# Editing a minibinder against a Leuconostoc plasmid mobilization protein

Our target is a plasmid mobilization protein from Leuconostoc.

Target sequence: MLNNAPNREKNIQKKIFVSKDENEKITKIMAQVGSHNFSDYARKRLTDKKIYHLDLTEIKEITVAISSEYTELQKIGNNINQIAKSLNSSATEATKEMLSAYENELNVLQKALRKKLKKAVDGK

Starting binder, 93 residues: GEEERRRKLREMIRLLQEMIRYLQEIVAHKKRLLDLLSRYIRVQEAGGGEEGRREKRELMRRFEEEMAILQRLFEDYEEAAAAEAAVAAALAS

In silico complex, binder last:
Amino acid sequence: MLNNAPNREKNIQKKIFVSKDENEKITKIMAQVGSHNFSDYARKRLTDKKIYHLDLTEIKEITVAISSEYTELQKIGNNINQIAKSLNSSATEATKEMLSAYENELNVLQKALRKKLKKAVDGK
Amino acid sequence: GEEERRRKLREMIRLLQEMIRYLQEIVAHKKRLLDLLSRYIRVQEAGGGEEGRREKRELMRRFEEEMAILQRLFEDYEEAAAAEAAVAAALAS
């Protein structure tokens, strides 16, 4: 009698049917992680965002977004090389302004990449 | 079937995370390039004579090392992107 407790916070039941082979797998996995309560294990597995929250459309949307950022990073690299080649001959105030502008661009890209990674890991 | 599709989706997610991490490394190394150029300008403004010239040569040596690292990171990103595209094509078939 695993659910004799009067606590009714979890009061919605879900049922599944499994094959013999599926039951053996579930039993084995639960033993490996030390879980003794199927309801608790199932809730944790079914609500785990890392496993169940990205479909192919979402993956492709993130791929397109990071491809655009990759292209921007290549363009910034070309500009940094041009600055390096001109250091011995150019006016330094304009050069300093360009370096500051590229640092700001890289900071923007860094923040965007953090958000994309969080979405790829968490699905949100 | 369904298990195979899930395996491919997990592989695409893994490759996507890898691609993002390569881009984060690229950003970090490009910031290092900007720092090296800023330090070069400071040494140039200070005048330093022979010691200044030595320091500028060392800064440019480090700049070239960072460029080599960046080249490898761009290659790694493209390899992961190609692998992701291949998995996506396999899902379509």
């Amino acid at each position: 009698m695993l659910n004799n407790a009067p606590n009714r916070e979890k009061n919605i039941q879900k049922k599944i049917f499994v094959s013999k082979d599926e039951n053996e797998k579930i039993t084995k996995i639960m033993a490996q992680v030390g879980s003794h309560n199927f309801s608790d294990y199932a809730r944790k597995r079914l609500t785990d965002k890392k496993i169940y929250h990205l479909d192919l459309t979402e993956i492709k949307e993130i791929t397109v977004a990071i491809s655009s950022e990759y292209t921007e990073l290549q363009k910034i690299g070309n500009n940094i090389n041009q600055i390096a080649k001109s250091l011995n001959s150019s006016a330094t105030e304009a050069t300093k302004e360009m370096l500051s502008a590229y640092e700001n661009e890289l900071n923007v890209l860094q923040k965007a990449l953090r958000k994309k990674l969080k979405k790829a890991v968490d699905g949100k | 079937g369904e298990e195979e599709r899930r395996r491919k989706l997990r592989e695409m997610i893994r490759l996507l995370q890898e691609m993002i991490r390569y881009l984060q490394e690229i950003v970090a190394h490009k910031k290092r390039l900007l720092d090296l150029l800023s330090r070069y300008i400071r040494v140039q403004e200070a005048g330093g004579g022979e010691e200044g010239r030595r320091e500028k040569r060392e800064l440019m040596r480090r700049f070239e090392e960072e460029m080599a690292i960046l080249q490898r990171l761009f290659e790694d990103y493209e390899e992961a992107a190609a692998a992701e595209a291949a998995v996506a094509a396999a899902l379509a078939s």

Every structure and binding effect we discuss is computed, and none is measured.

## L37E + E78D

We first modify the binder through L37E + E78D, and its predicted affinity falls sharply. In the baseline, our best design so far, L37 on the first helix lies against target I83, A84 and L99, while E78 on the second hydrogen-bonds to target Y70. The candidate has no reliable pose. Burying a charge at 37 is a plausible cause, but we cannot separate the edits.

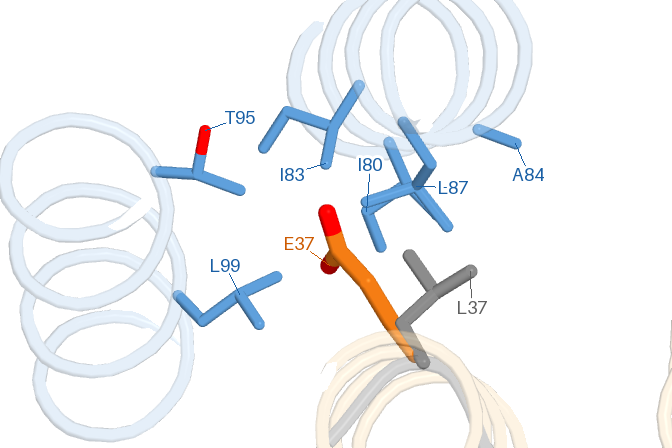
L37E overlaid on the earlier pose near target I83, A84 and L99, with the old side chain gray, the new one orange and target residues blue. Here and below, any dashes link polar atoms that lie close in one sampled model; only those that persist from model to model count as bonds in the text.

## L16E + Y40M

Now take L16E + Y40M and its predicted consequence for complex formation: a large loss. Binder L16 touches target I59 and I62; glutamate hydrogen-bonds to target T63 but brings charge beside I62 and I66. Binder Y40 gives up its hydrogen bond to target N88, and methionine only grazes L87. Either change could be costly.

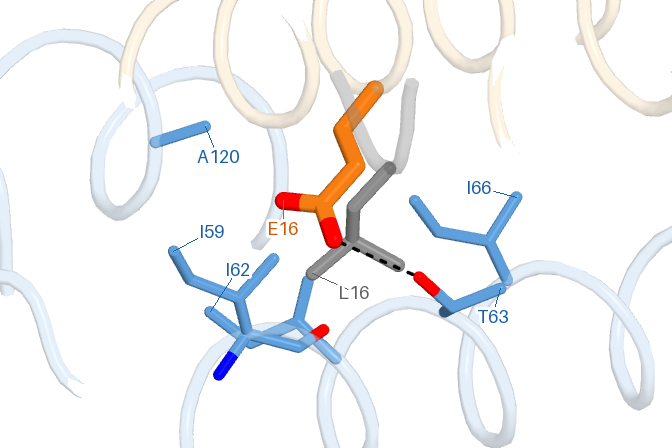
L16E beside target I59, I62, T63 and I66.

## K31W

Introduced into this binder, K31W is a major setback for predicted binding. The lysine rests on target L106 and hydrogen-bonds to N107 and Q110. With tryptophan we get no trustworthy pose, so I can only infer that a rigid ring cannot replace that flexible reach and polar tip.

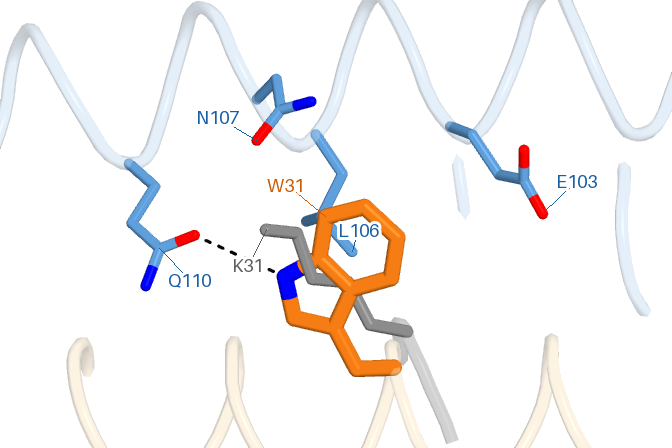
K31W near target L106, N107 and Q110.

## L33Q + Q44M

Following L33Q + Q44M, the binder is predicted to bind more strongly. Position 33 leaves target I80 and just brushes N81. Position 44 trades a hydrogen bond to the backbone of target L87 for packing against L87 and S90. Binder K30 also shifts, hydrogen-bonding to target N81 and the G77 backbone. Neither edit can take sole credit, and both enter the baseline.

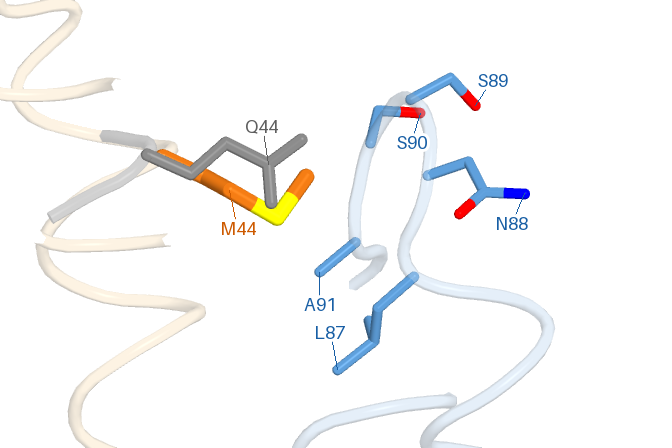
Q44M beside target L87 and S90.

## L9I

When you put L9I into the binder, predicted affinity holds. Leucine meets target L56, whereas isoleucine only skims L54 and I59. This end of the first helix seems forgiving, and the baseline stays.

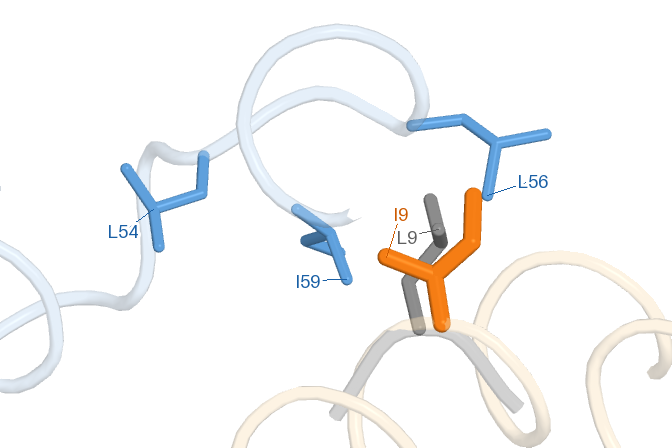
L9I near target L54, L56 and I59.

## L16M + F74L

With L16M + F74L, the binder's computed affinity holds steady. Position 16 moves from target I62, T63 and I66 to I59, I62 and A120, while position 74 keeps touching target Y70. Both side chains remain nonpolar, which may explain the tolerance. We keep neither.

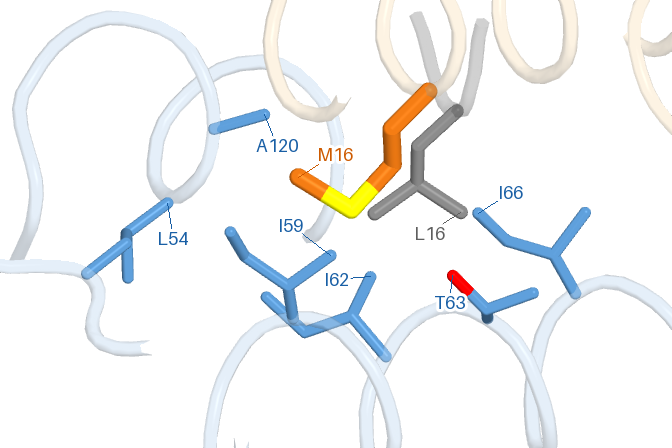
L16M among target I59, I62, T63, I66 and A120.

## L37M + E45R

For L37M + E45R, the predicted consequence is a loss of binding. Methionine keeps the leucine's contacts with target A84, L87 and L99, adding I80 and I83. Arginine swaps a salt bridge with target K96 for one with E93, leaving like charges close at K96. Crowding or repulsion could be responsible.

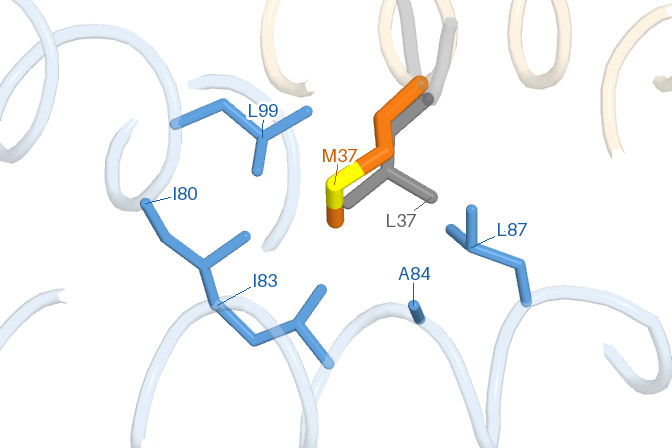
L37M among target I80, I83, A84, L87 and L99.

## L37W

Introduced alone, L37W sets predicted binding back severely. The ring reaches target I83, L87 and L99 but loses A84, and binder K30 loses its hydrogen bonds to the target. All three replacements at 37 appear in poorer candidates, suggesting a site that fits leucine's size and nonpolar character.

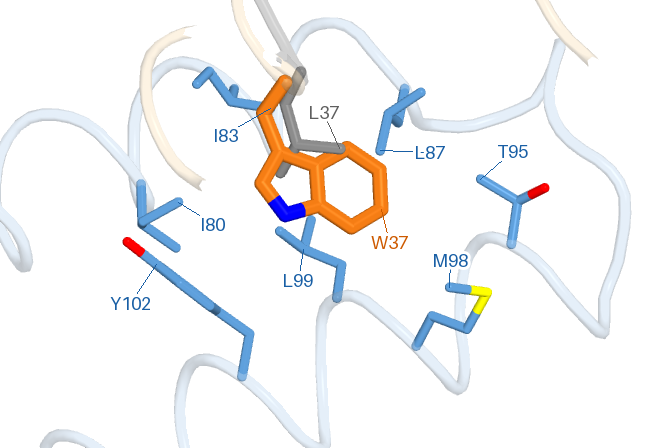
L37W near target I83, L87 and L99, with the old binder overlaid on the new pose.

## M19E

Following M19E, the binder is expected to bind about as strongly as before. Both side chains touch target I66, and perhaps the glutamate's charged tip can stay in water. Binder K30 loses its hydrogen bonds here too, so they seem dispensable. The baseline stands.

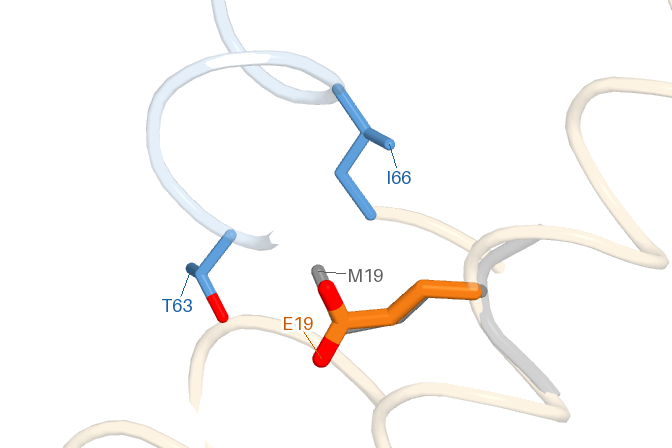
M19E beside target T63 and I66.

## K30L

Put K30L into the binder, and predicted affinity rises. Lysine hydrogen-bonds to target N81 and the G77 backbone; leucine instead nestles against L73 and I80, keeping L106. Binder L23, V27 and L37 gain contacts too. Removing a charge from these greasy surroundings probably helps, and we carry K30L forward.

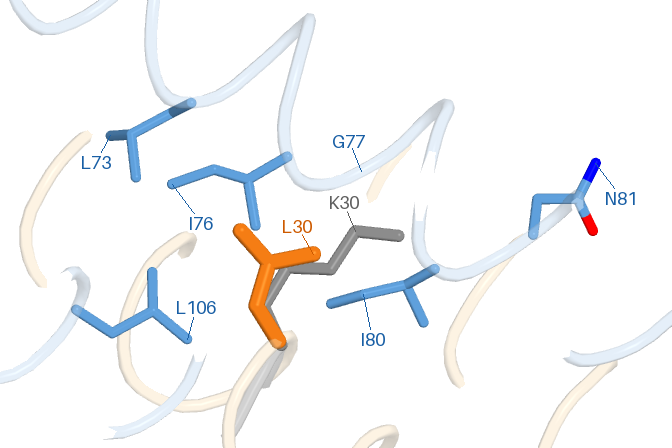
K30L among target L73, G77, I80, N81 and L106.

## L34P

We modify the binder through L34P, and its modelled affinity falls. Leucine spans target I80, L99, Y102 and E103, while proline keeps only the latter two. Proline also disrupts helical hydrogen bonding, which might explain why distant binder Q17 loses its hydrogen bond to the target's A120 backbone.

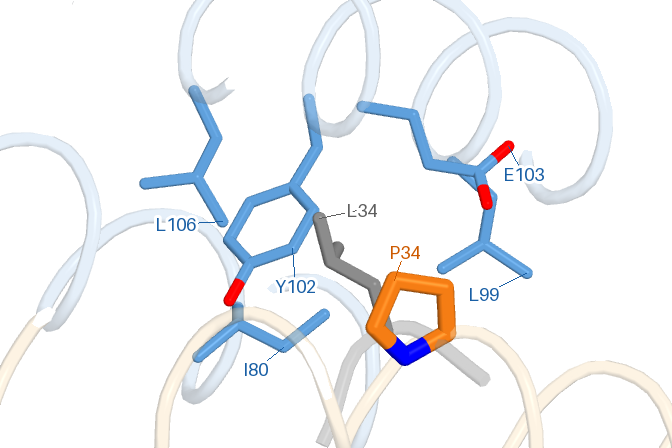
L34P near target I80, L99, Y102 and E103.

## I20L + M67Y

Consider I20L + M67Y and its computed effect on complex formation: essentially no difference. Position 20 keeps target I66, K116 and L117 but drops L113. On the second helix, tyrosine touches target N81 just as methionine does. With similar packing, the baseline stays.

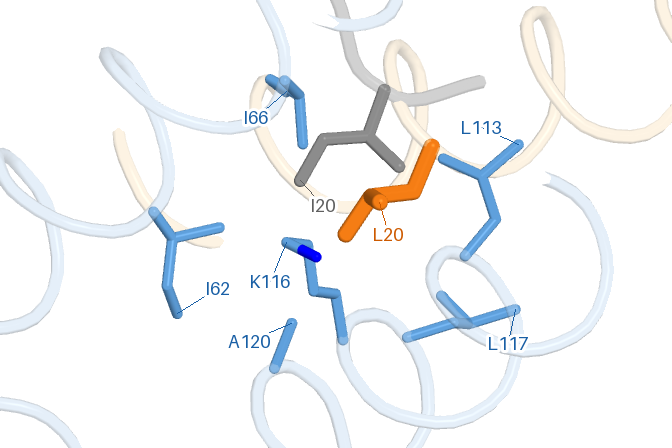
I20L among target I66, L113, K116 and L117.

## L16Y + F74M

Introduced together, L16Y + F74M are a setback for predicted binding. Tyrosine adds hydrogen bonds to target T63 and the I59 backbone, but binder L9 and M12 lose target L56, and binder I13 loses target I59. Methionine at 74 still packs against target Y70 and Q74. I suspect the ring's bulk, though this pair cannot establish that.

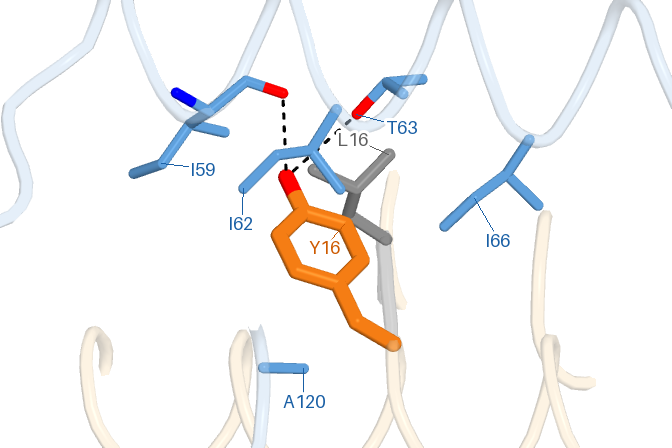
L16Y beside target I59, I62, T63 and I66.

## F74T

Following F74T, predicted binding is about as strong as before. Threonine keeps contact with target Y70 but loses its backbone hydrogen bond there and its packing on Q74. An aromatic ring appears unnecessary here, though the baseline retains it.

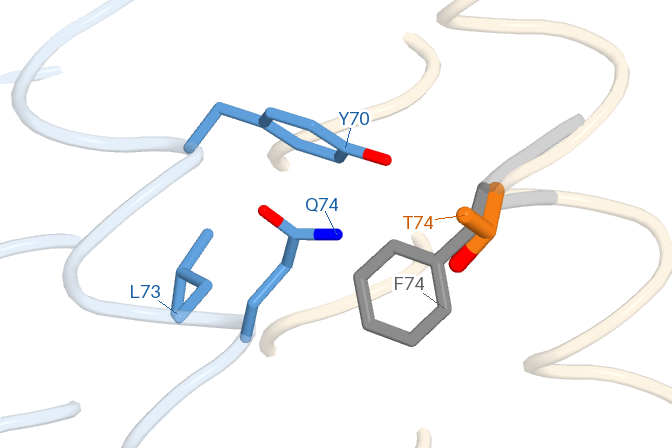
F74T beside target Y70 and Q74.

## I13N + L30N

When you put in I13N + L30N, predicted affinity holds. Binder position 13 exchanges packing on target Y52, L54 and I59 for a hydrogen bond to the A120 backbone. Asparagine at 30 keeps target I80 and L106 but loses L73. So the earlier gain may owe more to removing lysine than to adding leucine, although the edit at 13 could mask a cost. We keep neither.

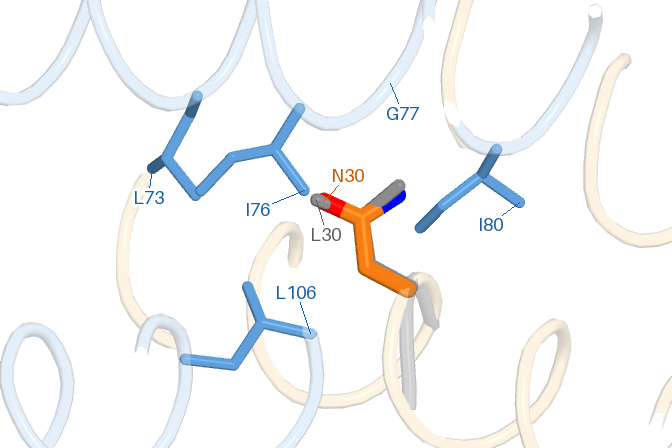
L30N near target L73, I80 and L106.

## L16F

Through L16F, the binder's computed affinity falls. Phenylalanine keeps target I62, T63 and I66 and adds I59, yet binder L9, M12 and I13 lose the same contacts as with tyrosine. This single edit strengthens the inference that a ring at 16 pries the start of the helix away.

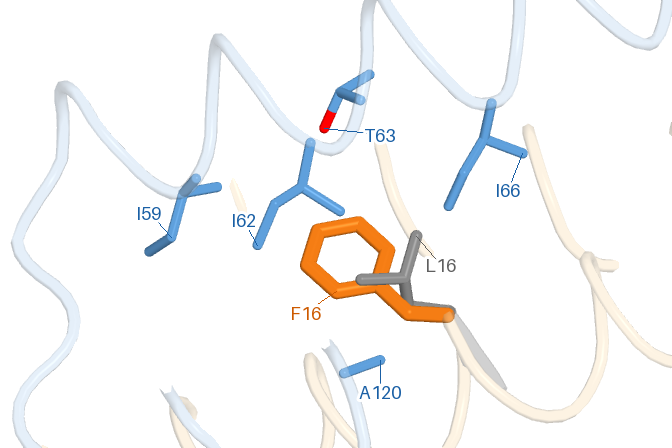
L16F near target I59, I62, T63 and I66, with the old binder overlaid on the new pose.

## L23F + F63L

With L23F + F63L, the predicted consequence for binding is a loss. The ring at 23 adds target E69 to I66, Y70, L73 and L113, while leucine at 63 leaves target I80 and A84 and scarcely reaches L87. One site may be overfilled, the other underfilled, or both.

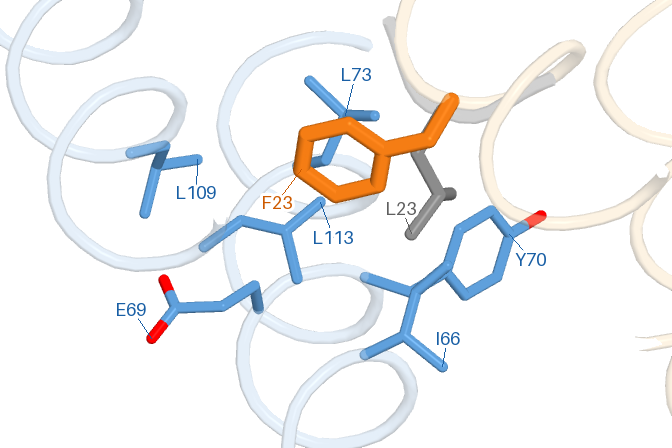
L23F among target I66, E69, Y70, L73 and L113.

## M44F

Introduced into the binder, M44F is neutral for predicted binding. Contact shifts from target L87 and S90 to A91, in a loop that seems to accommodate either side chain. The baseline keeps methionine.

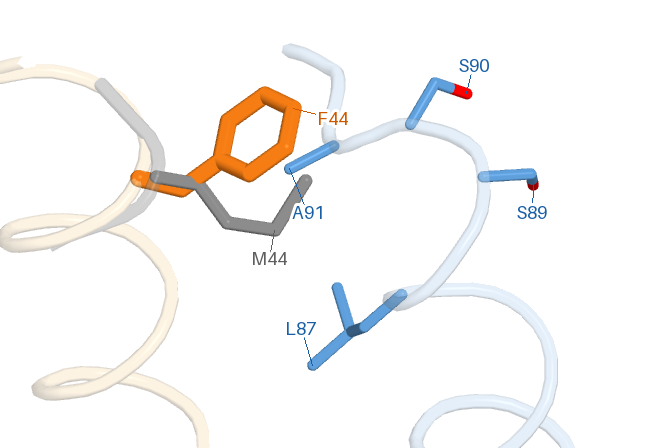
M44F near target L87, S90 and A91.

## What this target wants from a binder

Our best design carries K30L + L33Q + Q44M. It is predicted to bind better than the start, with a confidently modelled interface.

Best sequence: GEEERRRKLREMIRLLQEMIRYLQEIVAHLKRQLDLLSRYIRVMEAGGGEEGRREKRELMRRFEEEMAILQRLFEDYEEAAAAEAAVAAALAS

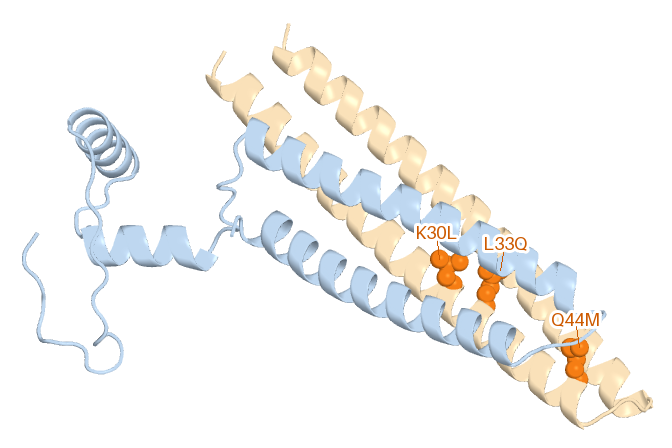
The final complex, with the target pale blue, the binder pale orange and the side chains changed from the start as orange spheres.

The predictions favor a long stripe of aliphatic side chains on the binder's first helix. Binder L16, I20, L23, V27, L30, L34 and L37 cover a target surface running from I62 and I66 through L73 and I80 to L99, L106 and L113. Leucine is the preferred choice at 34 and 37, leucine or methionine suits 16, and 30 does well uncharged.

Beside that stripe, the predictions favor keeping binder K31 for its hydrogen bonds to target N107 and Q110. Binder Y40 against target L87, E45 paired with target K96, F63 over target I80 and A84, and E78 at target Y70 also look worth retaining, though each is changed only alongside another edit. Binder positions 9, 19, 44 and 74 allow more freedom.

The predictions argue against rings at 16, 31 and 37, proline at 34 and, less certainly, negative charge at 16 or 37. Extra contacts at one side chain are a poor guide, so check whether the rest of the helix stays seated.